# Mutations in a minibinder against an Ead/Ea22-like family protein

The binder covers a largely helical surface of its target, an Ead/Ea22-like family protein. Leucines, isoleucines and alanines form a long hydrophobic strip there, bordered by charged and aromatic side chains, and both helices of the 70-residue binder lie against it.

Target sequence: MSNIDKQALREEFLNMQDHYSDPADRERQEIYIAAEELLDELEAEERRIAEHRKVLISLASVARRYLPDYDEHPEIQAADELLESAAGIKVKGE

Starting binder: MSEEIEEKKRALLEALLAFADAQLKILEIIQNRFRSQGGASPSSPEVEKELKEARKKIKEVIKELKEMLR

The predicted pose of the binder on its target:
């Protein structure tokens, strides 16, 4: 997964918002405000995804307690491969 | 923002959904083993409660992931 430098981008948007107090520049200011709102929404969504991932990982430890071969099951291996692919970690051929 | 970011987000959500579905199947296997070994089995009320709560939480995560994918 590509990792955008969100902090640097946010600082640029805030700097542009502060420098445009002139009414003629209001349209550009509105664009930068909307861009910051979109960045906030992206960050909130990423936090929700991470929270769900944490819950599933903690529940995997419950399953491992009662099924020692949990990690050998094909359904779990397939899901782990999908997660590695979605996270941007490329897996060499098997 | 970009179409590429949206595609990566969707792939991650689908991967998490597949993970949750796989965990449900594993929990069913565990519960079936306890049921088939009844009698002097080491199954306890605390173990059954833990497995039931884990299934409930997984189903809630599945519901929320599906809503995020819509």
């Amino acid at each position: 997964m590509s990792n955008i430098d969100k902090q640097a981008l946010r600082e640029e948007f805030l700097n542009m918002q502060d420098h445009y107090s002139d009414p003629a520049d209001r349209e550009r200011q509105e664009i930068y405000i909307a861009a910051e709102e979109l960045l906030d929404e992206l960050e909130a969504e990423e936090r929700r995804i991470a929270e769900h991932r944490k819950v599933l990982i903690s529940l995997a430890s419950v399953a491992r307690r009662y099924l020692p071969d949990y990690d050998e099951h094909p359904e779990i291996q397939a899901a782990d491969e999908l997660l590695e692919s979605a996270a941007g970690i490329k897996v060499k051929g098997e | 923002m970009s179409e590429e970011i949206e595609e990566k987000k969707r792939a991650l959500l689908e991967a998490l959904l597949a993970f949750a579905d796989a965990q449900l199947k594993i929990l069913e296997i565990i519960q079936n083993r306890f049921r088939s070994q009844g009698g002097a089995s080491p199954s306890s009320p605390e173990v059954e409660k833990e497995l039931k709560e884990a299934r409930k939480k997984i189903k809630e995560v599945i519901k929320e992931l599906k809503e995020m994918l819509r």

The effect of each mutation is inferred from modelling, so structures and outcomes alike are computed, not measured. Each mutant is compared with the parent, the best design so far, and its mutations carry forward only where stated. Positions refer to the binder; named residues such as L56 are the target's unless marked otherwise.

## K to Q at position 8, A to L at position 22

This pair greatly weakens predicted binding. In the parent's first helix, the lysine touches target M1 and the alanine lies against E75 and I76. The mutant cannot be placed reliably. Leucine may crowd the alanine's site, but the two mutations are not separated.

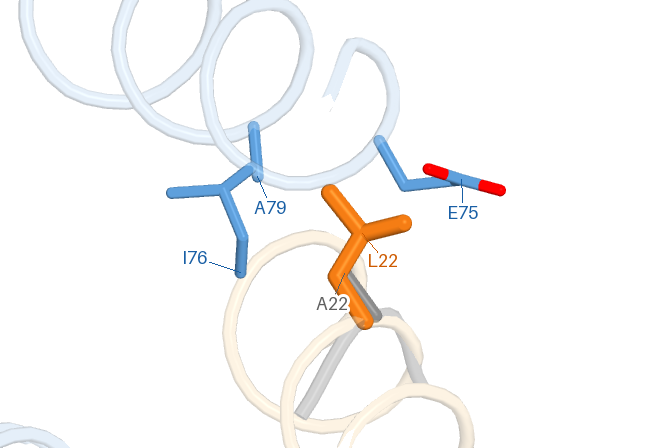
A to L at position 22, laid onto the parent's pose near target E75, I76 and A79, with the old side chain gray, the new orange and target residues blue. Each close-up shows one of several predicted models, with close polar atoms joined by dashes; a bond that most other predictions lack is treated as absent in the text.

## I to L at position 26

The predicted effect of I to L at position 26 is a reduction in binding. Both side chains meet target L67, Y70, H73 and I76, and binder Q23 even gains a hydrogen bond to Y70. The contacts do not explain the loss.

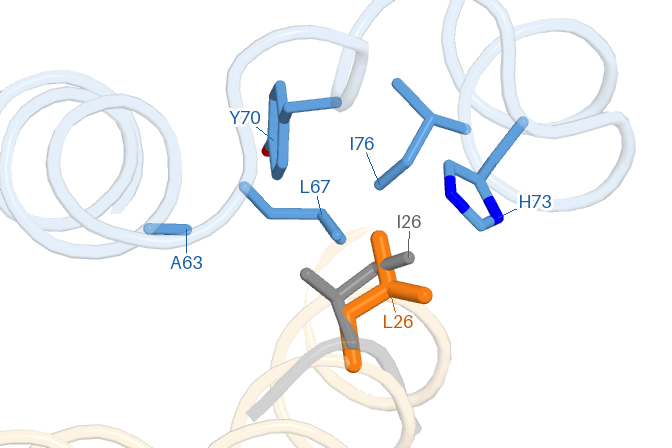
I to L at position 26, with target L67, Y70, H73 and I76.

## K to F at position 8

In short, K to F at position 8 is expected to bind worse. The ring reaches target A87 in place of M1. A small alanine may offer too little surface to compensate for exposing so hydrophobic a side chain.

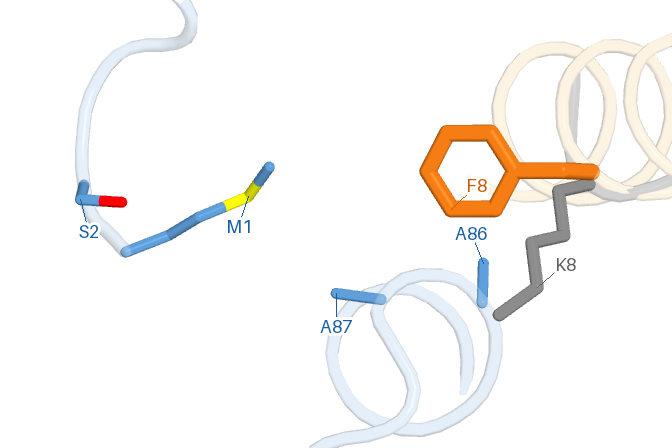
K to F at position 8, with target M1, S2, A86 and A87.

## A to W at position 22

The mutant with A to W at position 22 is predicted to bind far worse. Alanine fits against target E75 and I76, whereas tryptophan yields no dependable complex. There is probably too little room for the indole.

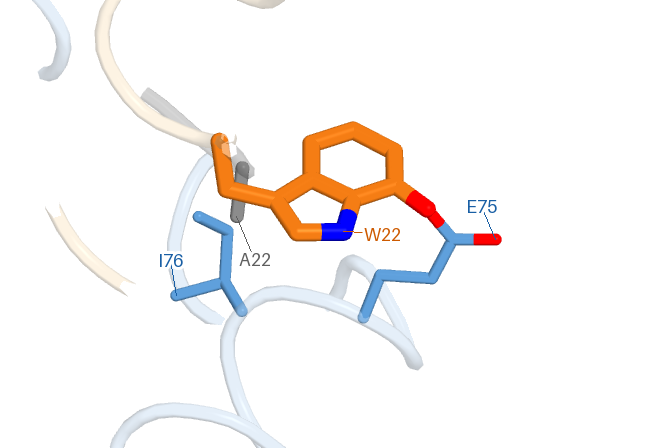
A to W at position 22, with target E75 and I76.

## A to E at position 15

In terms of predicted binding, A to E at position 15 is a large step backward. The first-helix alanine rests against target L82 and L83; with glutamate, the placement becomes uncertain. A larger, charged group presumably suits this close hydrophobic contact poorly.

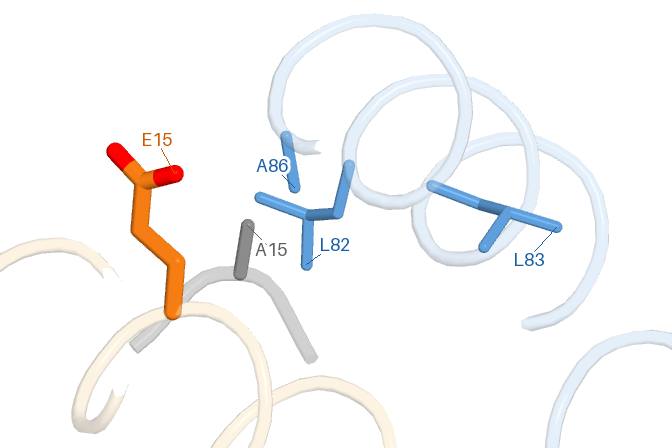
A to E at position 15, with target L82, L83 and A86.

## L to H at position 13, Q to R at position 23

Together these mutations weaken predicted binding. Histidine meets target E45, where leucine met the hydrophobic I49. Arginine gives up glutamine's hydrogen bond to the L56 backbone, bonds to H52, and touches V55, L56 and L59. The binder also sits differently, and either mutation could be responsible.

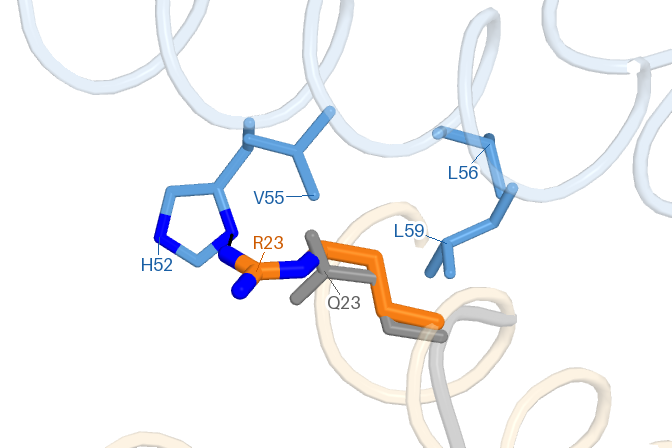
Q to R at position 23, with the parent laid onto the new pose near target H52, V55, L56 and L59.

## I to K at position 58

The computed effect of I to K at position 58 is a large reduction in binding. The second-helix isoleucine contacts target L59, but lysine finds no stable partner, and binder L16 loses L56. A charge beside the hydrophobic strip may disturb the surrounding fit.

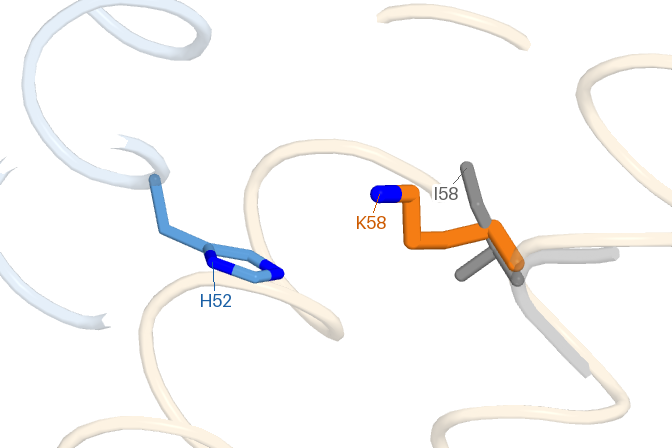
I to K at position 58, with the parent laid onto the new pose near target H52.

## M to Y at position 68

For M to Y at position 68, the prediction is worse binding. Methionine, near the end of the second helix, touches target R48 and I49. Tyrosine hydrogen-bonds to R48 but misses I49, so the rigid ring may fit less well than the flexible chain.

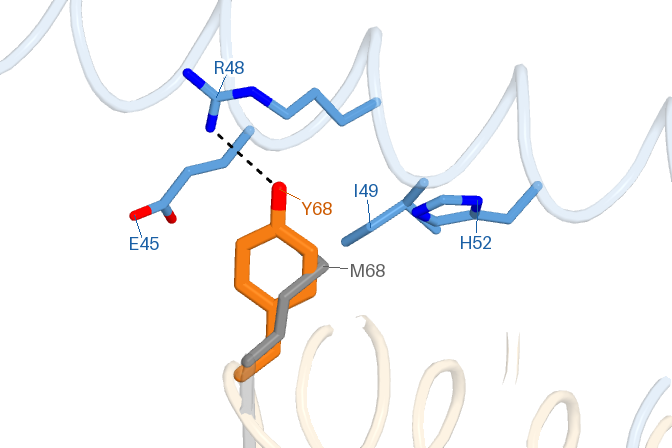
M to Y at position 68, with target R48 and I49 among the neighbours.

## K to D at position 9, I to A at position 58

This mutant is predicted to bind about as well as the parent. Aspartate loses lysine's salt bridge to target E45 and only grazes M1, while alanine keeps just a trace of the L59 contact. Binder Q23 gains L59 and a hydrogen bond to Y70, perhaps compensating. Neither original contact appears indispensable.

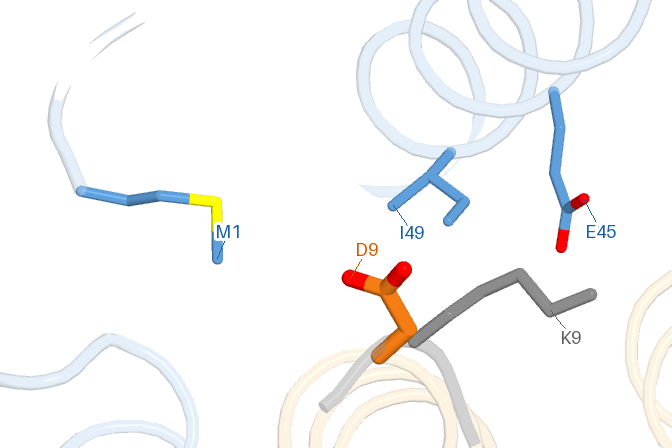
K to D at position 9, with target M1, E45 and I49.

## F to A at position 34, E to H at position 50

For predicted binding, this pair is a step backward. Alanine loses the phenylalanine's contact with target Y66. Histidine, on the second helix, keeps a hydrogen bond to Y66 but loses glutamate's salt bridge to R65 and its contact with V62. Either loss could matter.

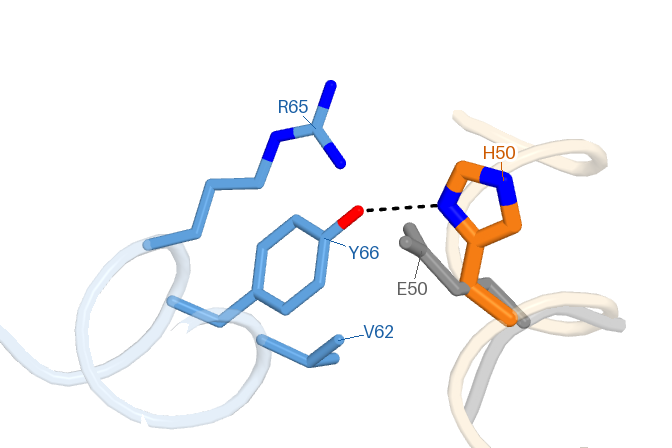
E to H at position 50, with target V62, R65 and Y66.

## K to W at position 9, L to I at position 16

These mutations weaken modelled binding. Tryptophan trades the salt bridge for contact with target L42, E45, E46 and I49. Isoleucine only brushes R53, L56 and L83, which leucine engages well, and binder L65 loses H52. Looser central packing may outweigh the added surface, though neither mutation is isolated.

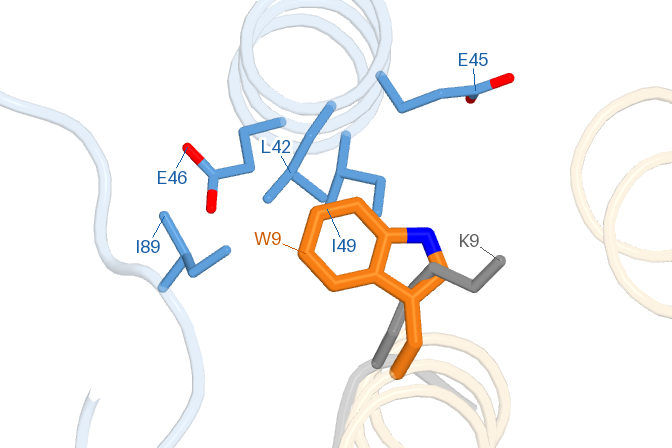
K to W at position 9, with target L42, E45, E46 and I49.

## Q to M at position 23, A to I at position 54

The expected effect of this pair is a reduction in binding. Methionine touches target L56, L59 and A60 but cannot replace glutamine's hydrogen bond to the L56 backbone. Isoleucine extends alanine's faint L59 contact and reaches V62. Meanwhile binder L16 loses L56 and binder V61 loses V55, so the added bulk may displace existing contacts.

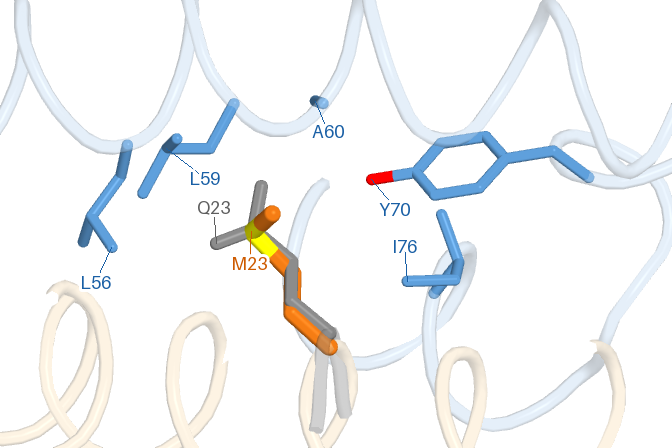
Q to M at position 23, with target L56, L59 and A60.

## A to L at position 15

In brief, A to L at position 15 is predicted to bind far worse. The binder adopts another pose, with leucine against target I49 and I89 instead of L82 and L83. As glutamate also fares badly here, limited space is the likely constraint.

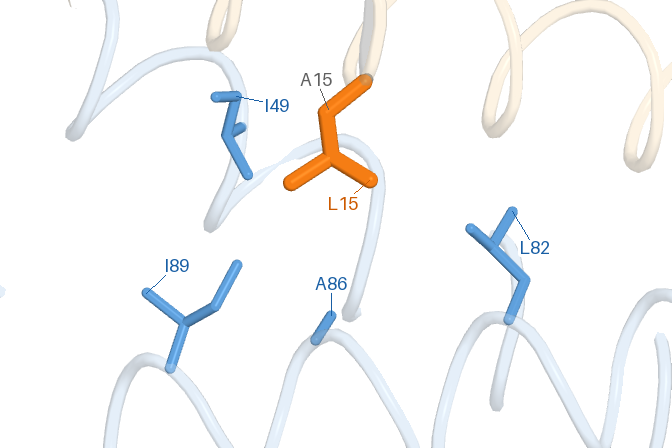
A to L at position 15, with the parent laid onto the new pose near target I49, L82, A86 and I89.

## K to N at position 9

The mutant with K to N at position 9 is predicted to bind better, and becomes the parent. Asparagine replaces the salt bridge to target E45 with a hydrogen bond and also touches I49. Binder E4 and K8 gain hydrogen bonds to the backbones of K92 and A87, although binder M68 loses I49. The short amide may let the first helix settle against the target's C-terminal segment.

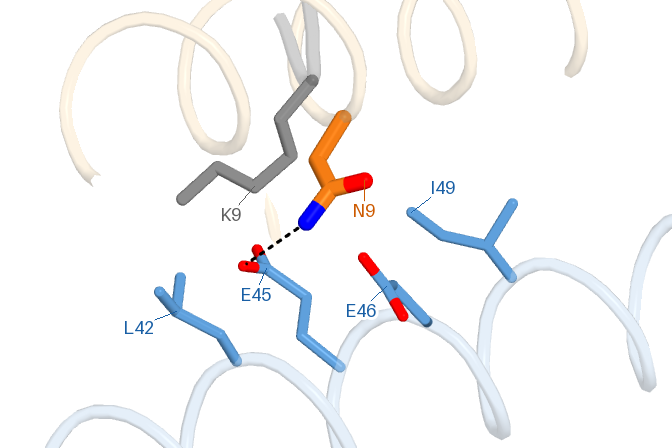
K to N at position 9, with target L42, E45, E46 and I49.

## E to Y at position 7, I to Y at position 26

In predicted binding, this pair is neither a gain nor a loss. Tyrosine at position 7 firms up a faint contact with target I89, whose backbone now bonds to binder K8. Tyrosine at position 26 keeps L67, H73 and I76 but loses Y70, and binder I30 loses A63. These changes may cancel.

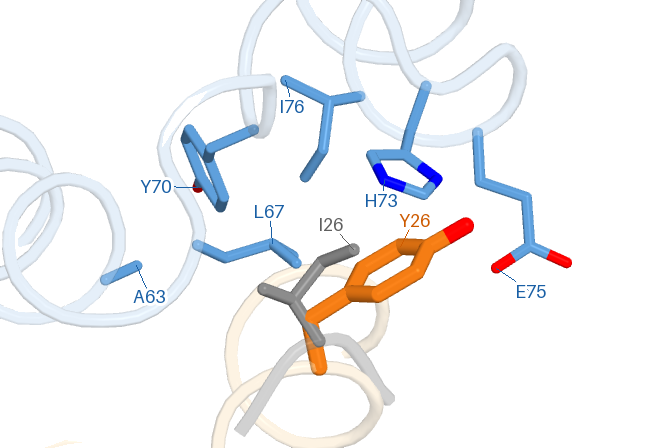
I to Y at position 26, with target L67, Y70, H73 and I76.

## A to D at position 22, E to D at position 64

The two aspartates greatly weaken predicted binding, leaving no reliable placement. In the parent, the alanine touches target E75 and the second-helix glutamate hydrogen-bonds to H52. Added bulk and like charge beside E75 are plausible causes, but the shorter acid at position 64 may also contribute.

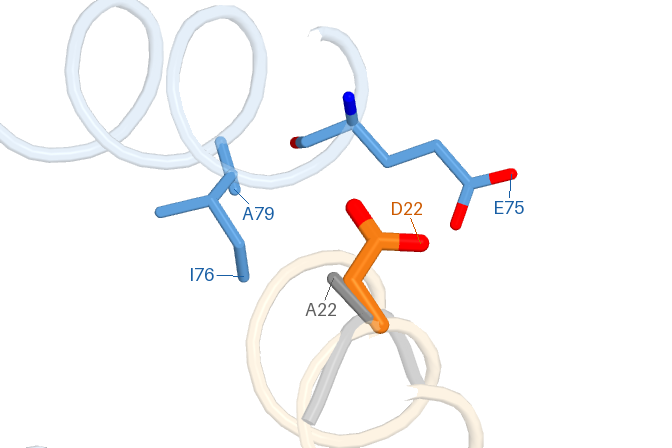
A to D at position 22, with target E75, I76 and A79.

## I to M at position 5, I to T at position 26

The predicted effect of this pair is an improvement, and the mutant becomes the parent. Methionine keeps target L42 and V91 and exchanges M1 for L39 and E43. Binder E6 gains L42, and binder N9 bonds to its backbone. Threonine keeps L67, Y70 and I76 but releases H73. The flexible methionine may seat the helix better, though the credit cannot be divided.

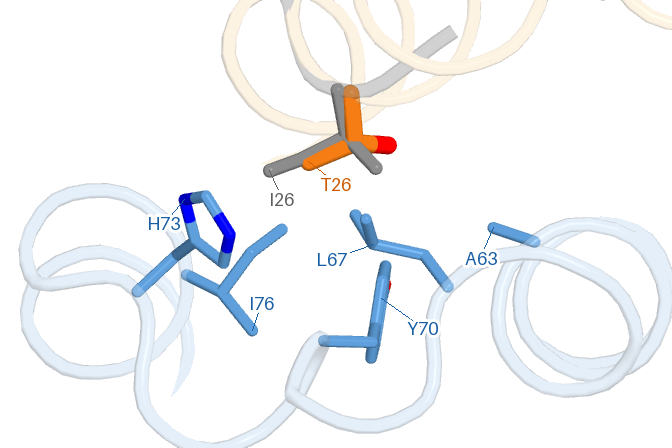
I to T at position 26, with target L67, Y70, H73 and I76.

## V to A at position 47

For V to A at position 47, the prediction is essentially no change in binding. Both second-helix residues touch target Y66, so valine's extra methyl groups seem to add little.

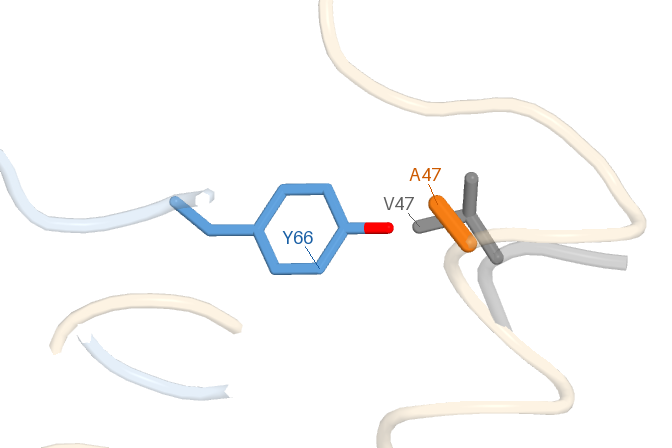
V to A at position 47, with target Y66.

## Q to V at position 23, T to V at position 26

This mutant is expected to bind worse. Valine at position 23 touches target A60 but loses L56 and its backbone hydrogen bond, while valine at position 26 regains H73. Farther away, binder E4 and M5 lose V91, and binder E4 loses its bond to K92. The helix may shift, but neither mutation is tested alone.

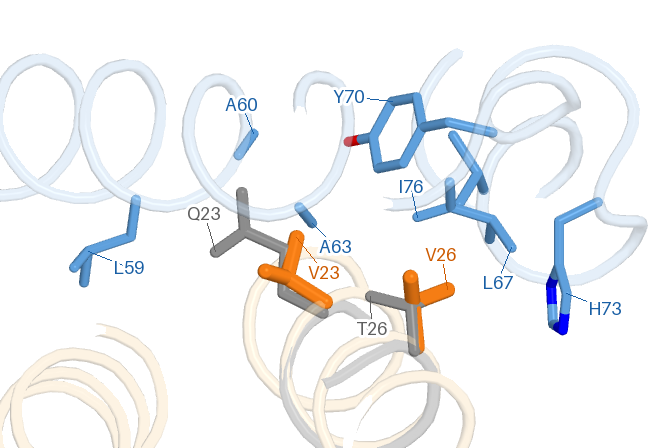
Q to V at position 23 and T to V at position 26, with target A60, L67, Y70, H73 and I76.

## The final design

The best design carries I to M at position 5, K to N at position 9 and I to T at position 26. It is predicted to bind far better than the starting binder, with a confidently modelled interface.

Final binder: MSEEMEEKNRALLEALLAFADAQLKTLEIIQNRFRSQGGASPSSPEVEKELKEARKKIKEVIKELKEMLR

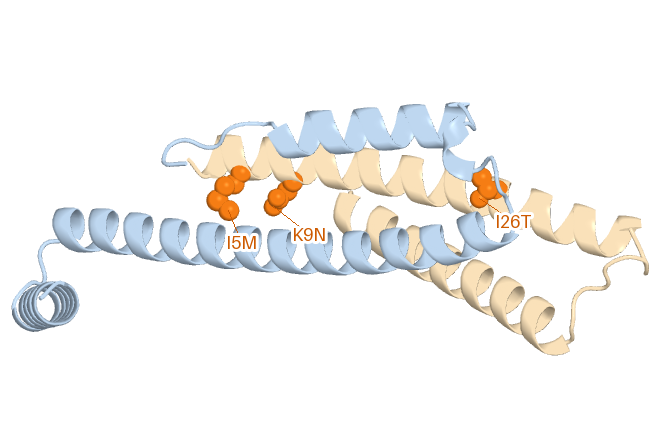
The final complex, with the target pale blue, the binder pale orange and the mutated side chains as orange spheres.

## What the predictions favor

The predictions favor a hydrophobic face, with binder L12, L16 and F19 covering target I49, L56 and L83, and binder I58 and V61 alongside. Alanine suits positions 15 and 22, where every mutant with a larger residue fares far worse. Position 58 appears to tolerate alanine but not lysine.

Polar contacts flank this core. Asparagine is favored at position 9, beside target E45. Binder Q23 bonds to the L56 backbone, binder E50 to R65 and Y66, and binder E64 to H52; mutants replacing these fare worse, though always with a second mutation. Methionine at position 5 and threonine at position 26 are favored as a pair, and position 47 accepts valine or alanine.

The predictions argue against bulk or charge at the tight alanine sites, phenylalanine at position 8, leucine at position 26 and tyrosine at position 68. On this surface, preserving the close fit of the helices appears to matter more than adding hydrophobic bulk.